The target is an HTH marR-type domain-containing protein from Streptomyces.

Target sequence: MADATTIVPLNPDEEKFLRALGKVMALLPRVVDADMLEELPISSTEYTVLVHLSEAPHHQMRMSELANMCGLSLSGMTRVVNRLESQSLVTRQKSPEDGRAWLALLTNPGWKMLEQAWPTNLASVRRHIFSRLEGCDVAAAAEVLHRIAAP

Starting binder sequence: GPFDEPVRRLARRLREAEDKEERRRVFEEAFEELVKRLSNKEIAEIFRRAAELAGVEQPFSSFG

Predicted starting complex, target first:
Amino acid sequence: MADATTIVPLNPDEEKFLRALGKVMALLPRVVDADMLEELPISSTEYTVLVHLSEAPHHQMRMSELANMCGLSLSGMTRVVNRLESQSLVTRQKSPEDGRAWLALLTNPGWKMLEQAWPTNLASVRRHIFSRLEGCDVAAAAEVLHRIAAP
Amino acid sequence: GPFDEPVRRLARRLREAEDKEERRRVFEEAFEELVKRLSNKEIAEIFRRAAELAGVEQPFSSFG
Repeated sequence: MADATTIVPLNPDEEKFLRALGKVMALLPRVVDADMLEELPISSTEYTVLVHLSEAPHHQMRMSELANMCGLSLSGMTRVVNRLESQSLVTRQKSPEDGRAWLALLTNPGWKMLEQAWPTNLASVRRHIFSRLEGCDVAAAAEVLHRIAAP
Repeated sequence: GPFDEPVRRLARRLREAEDKEERRRVFEEAFEELVKRLSNKEIAEIFRRAAELAGVEQPFSSFG
């Protein structure tokens, strides 16, 4: 049998937490997507890409960096950016500093899309997360999630 | 126009905020009030106009 001196089974609380986290990760993107797509021509993931670009210097970012920030492969980010570009919300160009790297740039229509989408996204987040958390210590919960997400 | 007063009130609060975190809180507090009686599209117009009048960028939020 394998040497299990460094392996400890999850206790019931740890198992309950892990299963709950897994459900949140699976379900929240879908319900937020549904709310976004009901009113807007962009998904939650597409909205998040636009947000990152809006926060970046000069409203632009390397494709590889953007992929990393969104937890996507470069090929996955390329597909997302293709859809945003087809809607004129983003453009791409070669980096002037590194001709092999591509930059994604937020356009004026992309900025206007963010302005239109922000209240819908906020309403969805309120509905599906924070309306269920009255009486909960949200600050403590945020610290827990921050520790898990830390590199 | 029909939202001039809400726009001016929100803009004043945004100018009084000291940093991006406080401005985010101001927008979110305004959202909680406005959503009771206005559509998301109407709120977006108020937010856009208030940010413009106050000379600040909207601090958009997302999952990531």

All structures and binding changes described here are computational predictions, not experimental observations.

## Mutant 1: F60W

In a loop of the binder, F60 rests against the target's V51, W111, L114, E115 and W118. What happens when F60W enlarges its ring?

Prediction: The modelled interaction gets much weaker, and the starting sequence remains the working design. No reliable bound arrangement emerges, which suggests that the space among these target residues accepts a phenyl ring but not the larger indole.

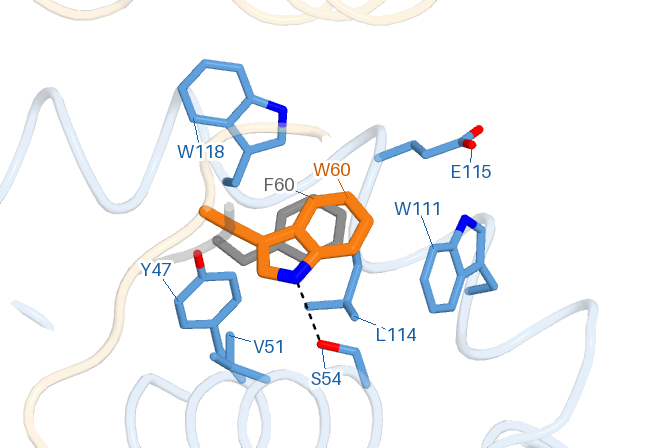
F60W beside target V51, W111, L114 and W118, with the old side chain in gray, the new one in orange and the target's residues in blue. Here and below, any dashes link polar atoms that lie close in one sampled model; a bond that most other predictions lack is treated as absent in the text.

## Mutant 2: P59E

The neighboring binder residue, P59, lies against target W118. How does the design respond to P59E?

Prediction: The mutant underperforms badly in silico and is dropped. Its placement on the target is uncertain. Proline probably both stiffens the loop and offers W118 a nonpolar surface, and a flexible, charged glutamate does neither well.

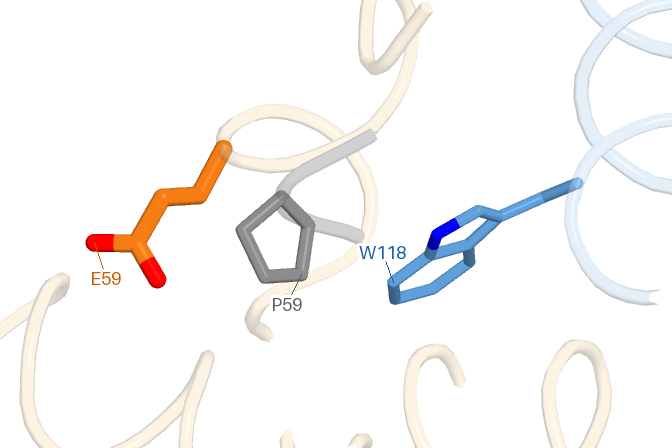
P59E overlaid on the earlier design's pose, next to target W118.

## Mutant 3: F31Y

On binder helix 2, F31 covers target P119, L122 and A123. What does adding a hydroxyl through F31Y do?

Prediction: The modelled interface deteriorates, so F31 stays. Tyrosine touches the same residues. Elsewhere, binder E28 gains a salt bridge to target R126 and binder Q58 a hydrogen bond to target W118, while binder I43 loses target P119. The cost of placing a hydroxyl on a nonpolar patch may outweigh those gains.

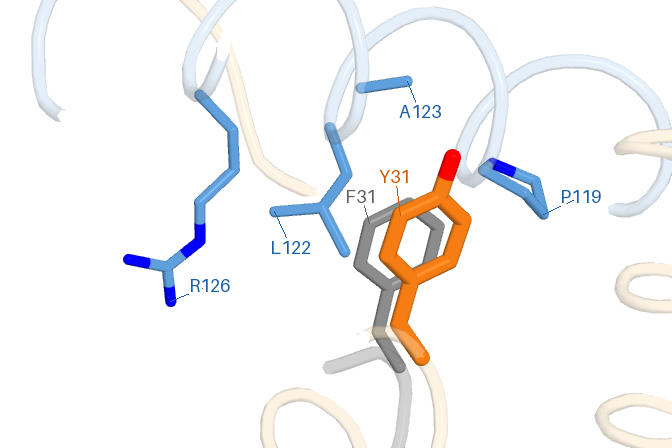
F31Y with target P119, L122, A123 and R126.

## Mutant 4: K20S

K20, also on binder helix 2, only grazes target E55. Does shortening it with K20S matter?

Prediction: Yes, the modelled interaction weakens sharply, and K20 is retained. Serine makes no lasting target contact, and binder Q58 switches its hydrogen bond from target E115 to W118. Lysine's charge may attract E55 even without close contact, though the contacts hardly explain so large a loss.

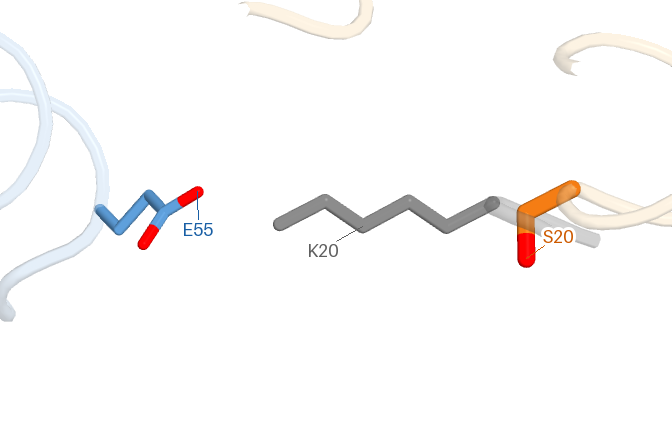
K20S and target E55.

## Mutant 5: F63L

Near the end of the binder's loop, F63 sits against target L28 and V32. How does F63L, a smaller hydrophobic side chain, compare?

Prediction: It outperforms the starting sequence in silico and becomes the working design. Leucine keeps the contact with V32 but gives up L28. The contacts alone do not account for the gain; perhaps a branched side chain settles onto this nonpolar surface more easily than a rigid ring.

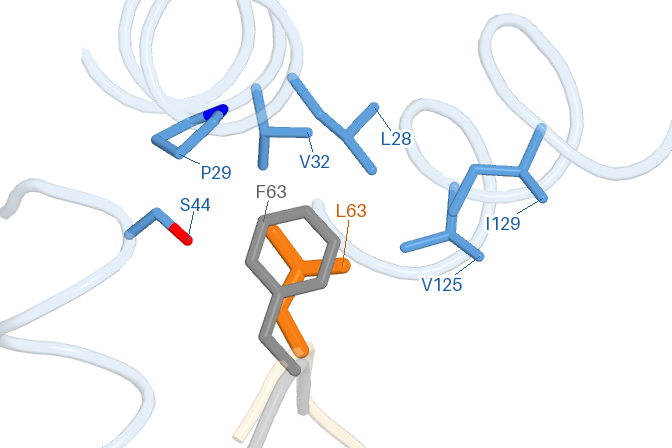
F63L among target L28, V32, V125 and I129.

## Mutant 6: S62A

Binder loop residue S62 nestles against target Y47, T48 and V51. What follows when S62A removes its hydroxyl?

Prediction: The modelled interaction gets weaker, and the working design keeps S62. Alanine has the same neighbors, but binder S61 loses its hydrogen bond to target W118. New links, from binder E28 to target R126 and from the binder's L63 backbone to target T48, apparently fail to compensate. Serine may help set the loop's local shape.

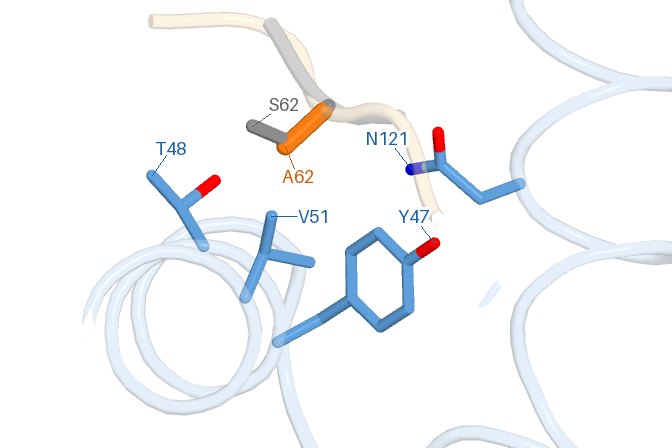
S62A with target Y47, T48, V51 and N121.

## Mutant 7: G64M

The binder's C-terminal residue, G64, makes only glancing contact with target T48 and H52. What is the effect of giving it a side chain with G64M?

Prediction: The modelled interface deteriorates greatly, and the mutation is discarded. M64 reaches target C70, and its backbone hydrogen-bonds to H52. Meanwhile, target W118 trades its hydrogen bond with binder S61 for one with binder Q58. Methionine may shift the loop without adding enough packing in return.

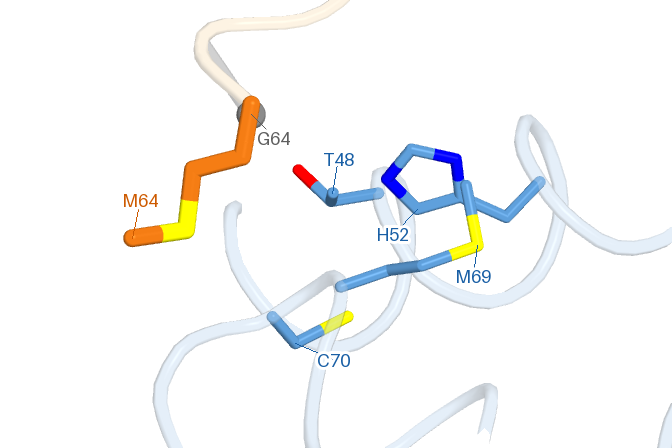
G64M near target T48, H52, M69 and C70.

## Mutant 8: F47H

From binder helix 3, F47 leans on target W118. How does the smaller, more polar ring of F47H fare?

Prediction: This mutant underperforms in silico and is set aside. Histidine still meets W118, and binder F31 and I43 now touch it too. However, binder F27, N40 and I43 lose target W118, T120 and P119, respectively. Histidine likely supports this hydrophobic cluster less well, letting the surrounding packing rearrange.

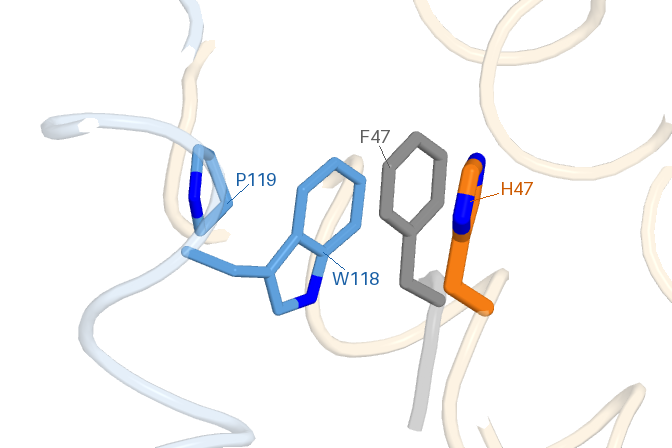
F47H beside target W118 and P119.

## Mutant 9: F60A

In the working design, F60 is surrounded by target V51, S54, W111, L114, E115 and W118. What if F60A trims it to a methyl group?

Prediction: A far weaker modelled interaction results, so F60 stays. The binder can no longer be positioned with confidence. Alanine presumably leaves this largely hydrophobic pocket empty, pointing to the phenyl ring as an anchor for the loop.

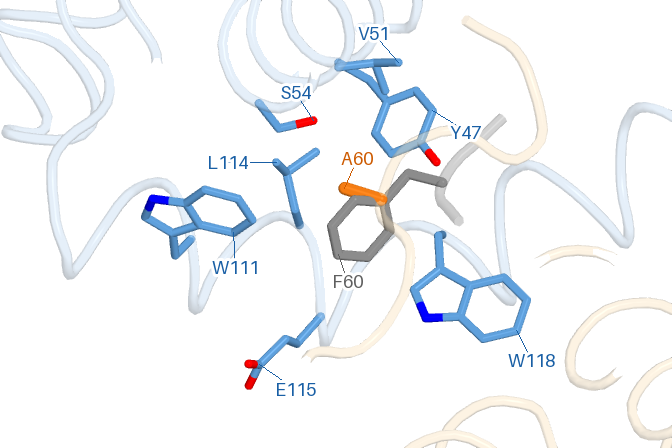
F60A with target V51, S54, W111, L114, E115 and W118.

## Mutant 10: Q58Y

Q58, in the binder's loop, hydrogen-bonds to target E115 and lies along target W118. What does an aromatic replacement, Q58Y, bring?

Prediction: The mutant underperforms by a wide margin in silico and is not kept. There is no dependable complex to inspect, but tyrosine's broad, rigid ring may not fit where the slender glutamine does.

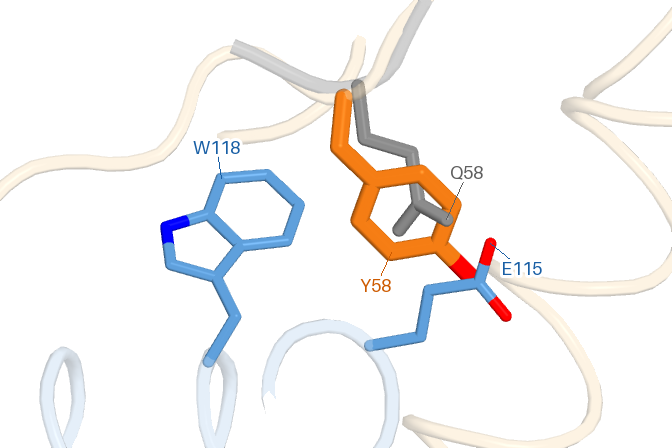
Q58Y next to target E115 and W118.

## Mutant 11: A44M

A44 on binder helix 3 faces target Q116 and P119, touching both. How does lengthening it through A44M affect the design?

Prediction: The modelled interface deteriorates severely, leaving the working design unchanged. No convincing binding mode is found. The two helices probably approach closely here, so that a long side chain would push them apart.

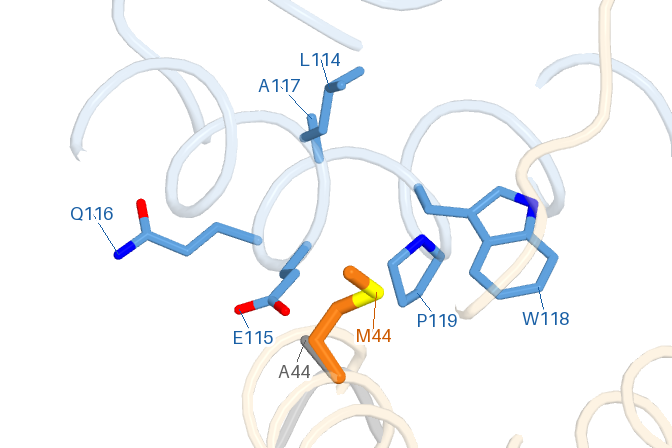
A44M superimposed on the earlier design's pose, with target E115, Q116, W118 and P119.

## Mutant 12: Q58M

Binder Q58 still holds its hydrogen bond to target E115 and its contact with target W118. What happens when Q58M swaps the amide for a thioether?

Prediction: The modelled interaction gets stronger, and Q58M joins F63L in the working design. Methionine forgoes the hydrogen bond and packs against both E115 and W118, while binder E28 gains contact with target L122. Taken with Q58Y, this suggests that the site suits a flexible, unbranched chain and that nonpolar packing can more than replace the polar bond.

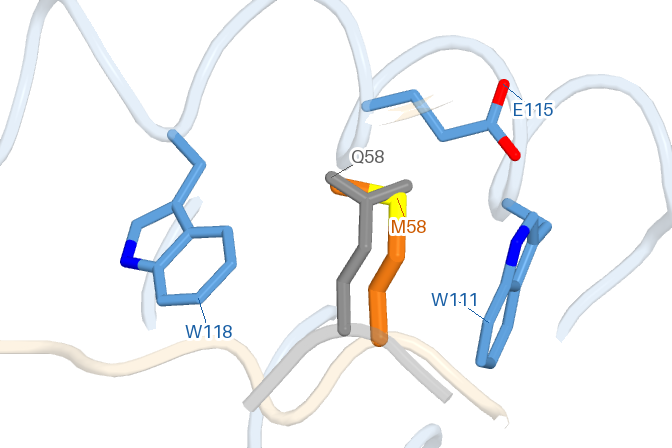
Q58M with target W111, E115 and W118.

## Mutant 13: F60Y

Binder F60 occupies the pocket lined by target V51, S54, W111, L114, E115 and W118. F60Y keeps the ring and adds a hydroxyl. What is the result?

Prediction: The modelled interaction becomes much weaker, and phenylalanine is kept. The mutant has no well-defined position on the target. The hydroxyl may clash or be buried without a partner. With tryptophan and alanine also disfavored, the pocket appears closely matched to phenylalanine.

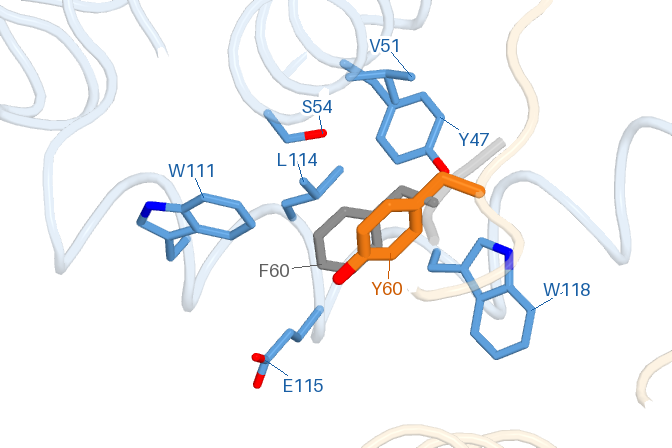
F60Y among target Y47, V51, S54, W111, L114 and W118.

## Mutant 14: S61R

In the binder's loop, S61 hydrogen-bonds to target W118 and, through its backbone, to target Y47. How does the long, charged side chain of S61R perform?

Prediction: It underperforms heavily in silico, so S61 remains. The bound geometry is unresolved. Arginine is probably too large to reproduce serine's close hydrogen bond and may pull the backbone away from Y47 as well.

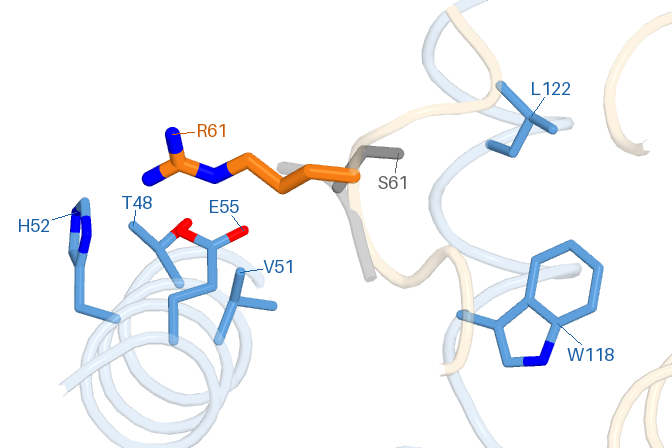
S61R with target T48, V51, H52, E55 and W118.

## Mutant 15: E57V

Binder loop residue E57 rests on target W111. What comes of presenting that tryptophan with a hydrophobic side chain through E57V?

Prediction: The modelled interface deteriorates steeply, and E57 is retained. No trustworthy pose is available to show why. Valine may be too short to reach W111, or its branching near the backbone may alter the loop's path.

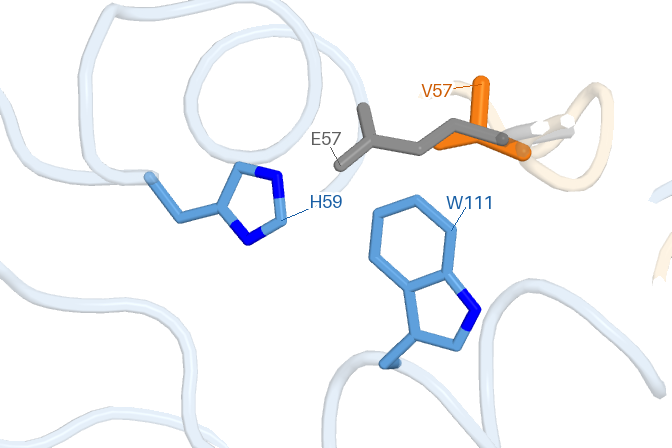
E57V placed on the earlier design's pose, near target H59 and W111.

## Mutant 16: E32R and A44G

E32 on binder helix 2 lies against target R126 and forms a salt bridge with it, while A44 on helix 3 touches target Q116 and P119. What do E32R and A44G do together?

Prediction: The modelled interaction gets far weaker, and neither mutation is carried forward. How the pair of proteins would meet is now unclear. Arginine could repel R126, and glycine could both remove packing and loosen the helix, but their contributions cannot be separated.

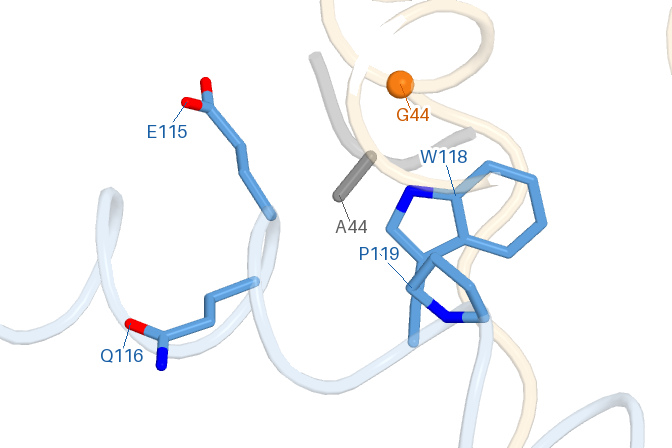
A44G with target E115, Q116, W118 and P119.

## Mutant 17: F47R

Binder F47 on helix 3 contacts the indole of target W118. What changes when F47R puts a positive charge there?

Prediction: The mutant underperforms drastically in silico, and F47 stays. No credible complex emerges. Although arginine can stack on tryptophan, burying its charge here is probably costly. Together with F47H, the result suggests a preference for a nonpolar ring.

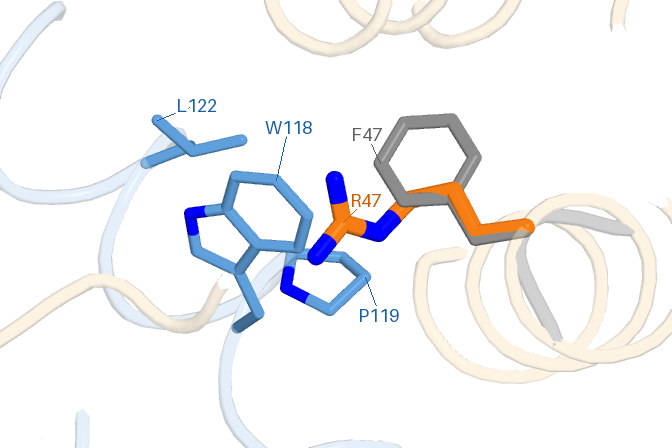
F47R overlaid on the earlier design's pose, with target W118, P119 and L122.

## Mutant 18: V35A and G64W

V35 on binder helix 2 has no persistent target contact, and the binder's terminal G64 just brushes target T48 and H52. How does the combination of V35A and G64W fare?

Prediction: The modelled interface improves, and both mutations enter the working design. A35 makes no steady contact either, whereas W64 spreads over target S44, T45, T48 and C70 and forms a backbone hydrogen bond to H52. Binder K20 gains a salt bridge to target E55, and binder L63 moves from target V32 and V125 to L28. Binder E32 loses its packing against target R126 but keeps the salt bridge.

The broad indole may cover this surface in a way that methionine does not. Still, neither mutation is tested alone, so the gain belongs to the pair.

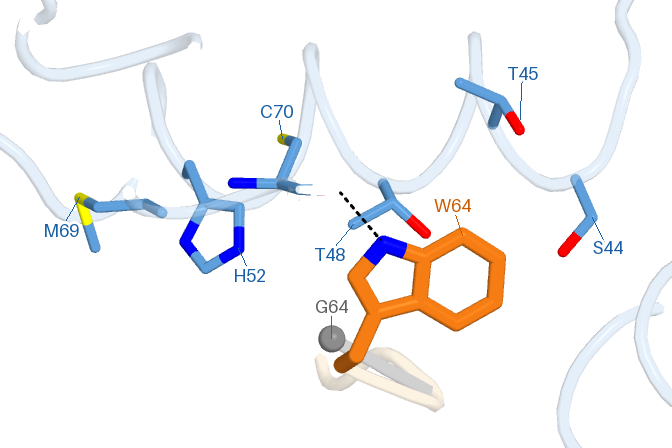
G64W beside target S44, T45, T48, H52 and C70.

## The resulting design

The best design overall is mutant 18, which carries V35A, Q58M, F63L and G64W. It far outperforms the starting binder in silico, and its interface is predicted with confidence.

Final binder sequence: GPFDEPVRRLARRLREAEDKEERRRVFEEAFEELAKRLSNKEIAEIFRRAAELAGVEMPFSSLW

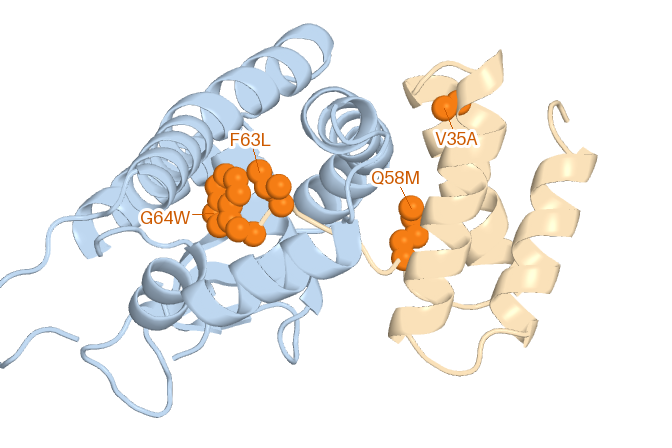
The whole final complex, with the target in pale blue, the binder in pale orange and the side chains that differ from the start as orange spheres.

## What this target wants from a binder

The predictions favor a binder that surrounds target W118 with nonpolar side chains, here F27, F47, M58, P59 and F60. Binder position 60 looks especially selective, preferring phenylalanine to larger, smaller and hydroxyl-bearing alternatives, while position 58 does best with flexible methionine. Around target P119, the favored binder residues are phenylalanine at 31 and a small alanine at 44.

Toward the binder's C-terminus, the models prefer serines at 61 and 62 near target Y47, leucine at 63 and, at least alongside V35A, tryptophan at 64. Complementary charges border the interface: binder K20 and R24 pair with target E55, and binder E32 with target R126.

The predictions argue against polar or charged replacements at binder positions 31, 47 and 59, long side chains at 44 and 61, tyrosine at 58 and methionine at 64. Even lightly engaged binder residues such as K20 and E57 appear worth keeping, and added contacts do not by themselves mean stronger predicted binding.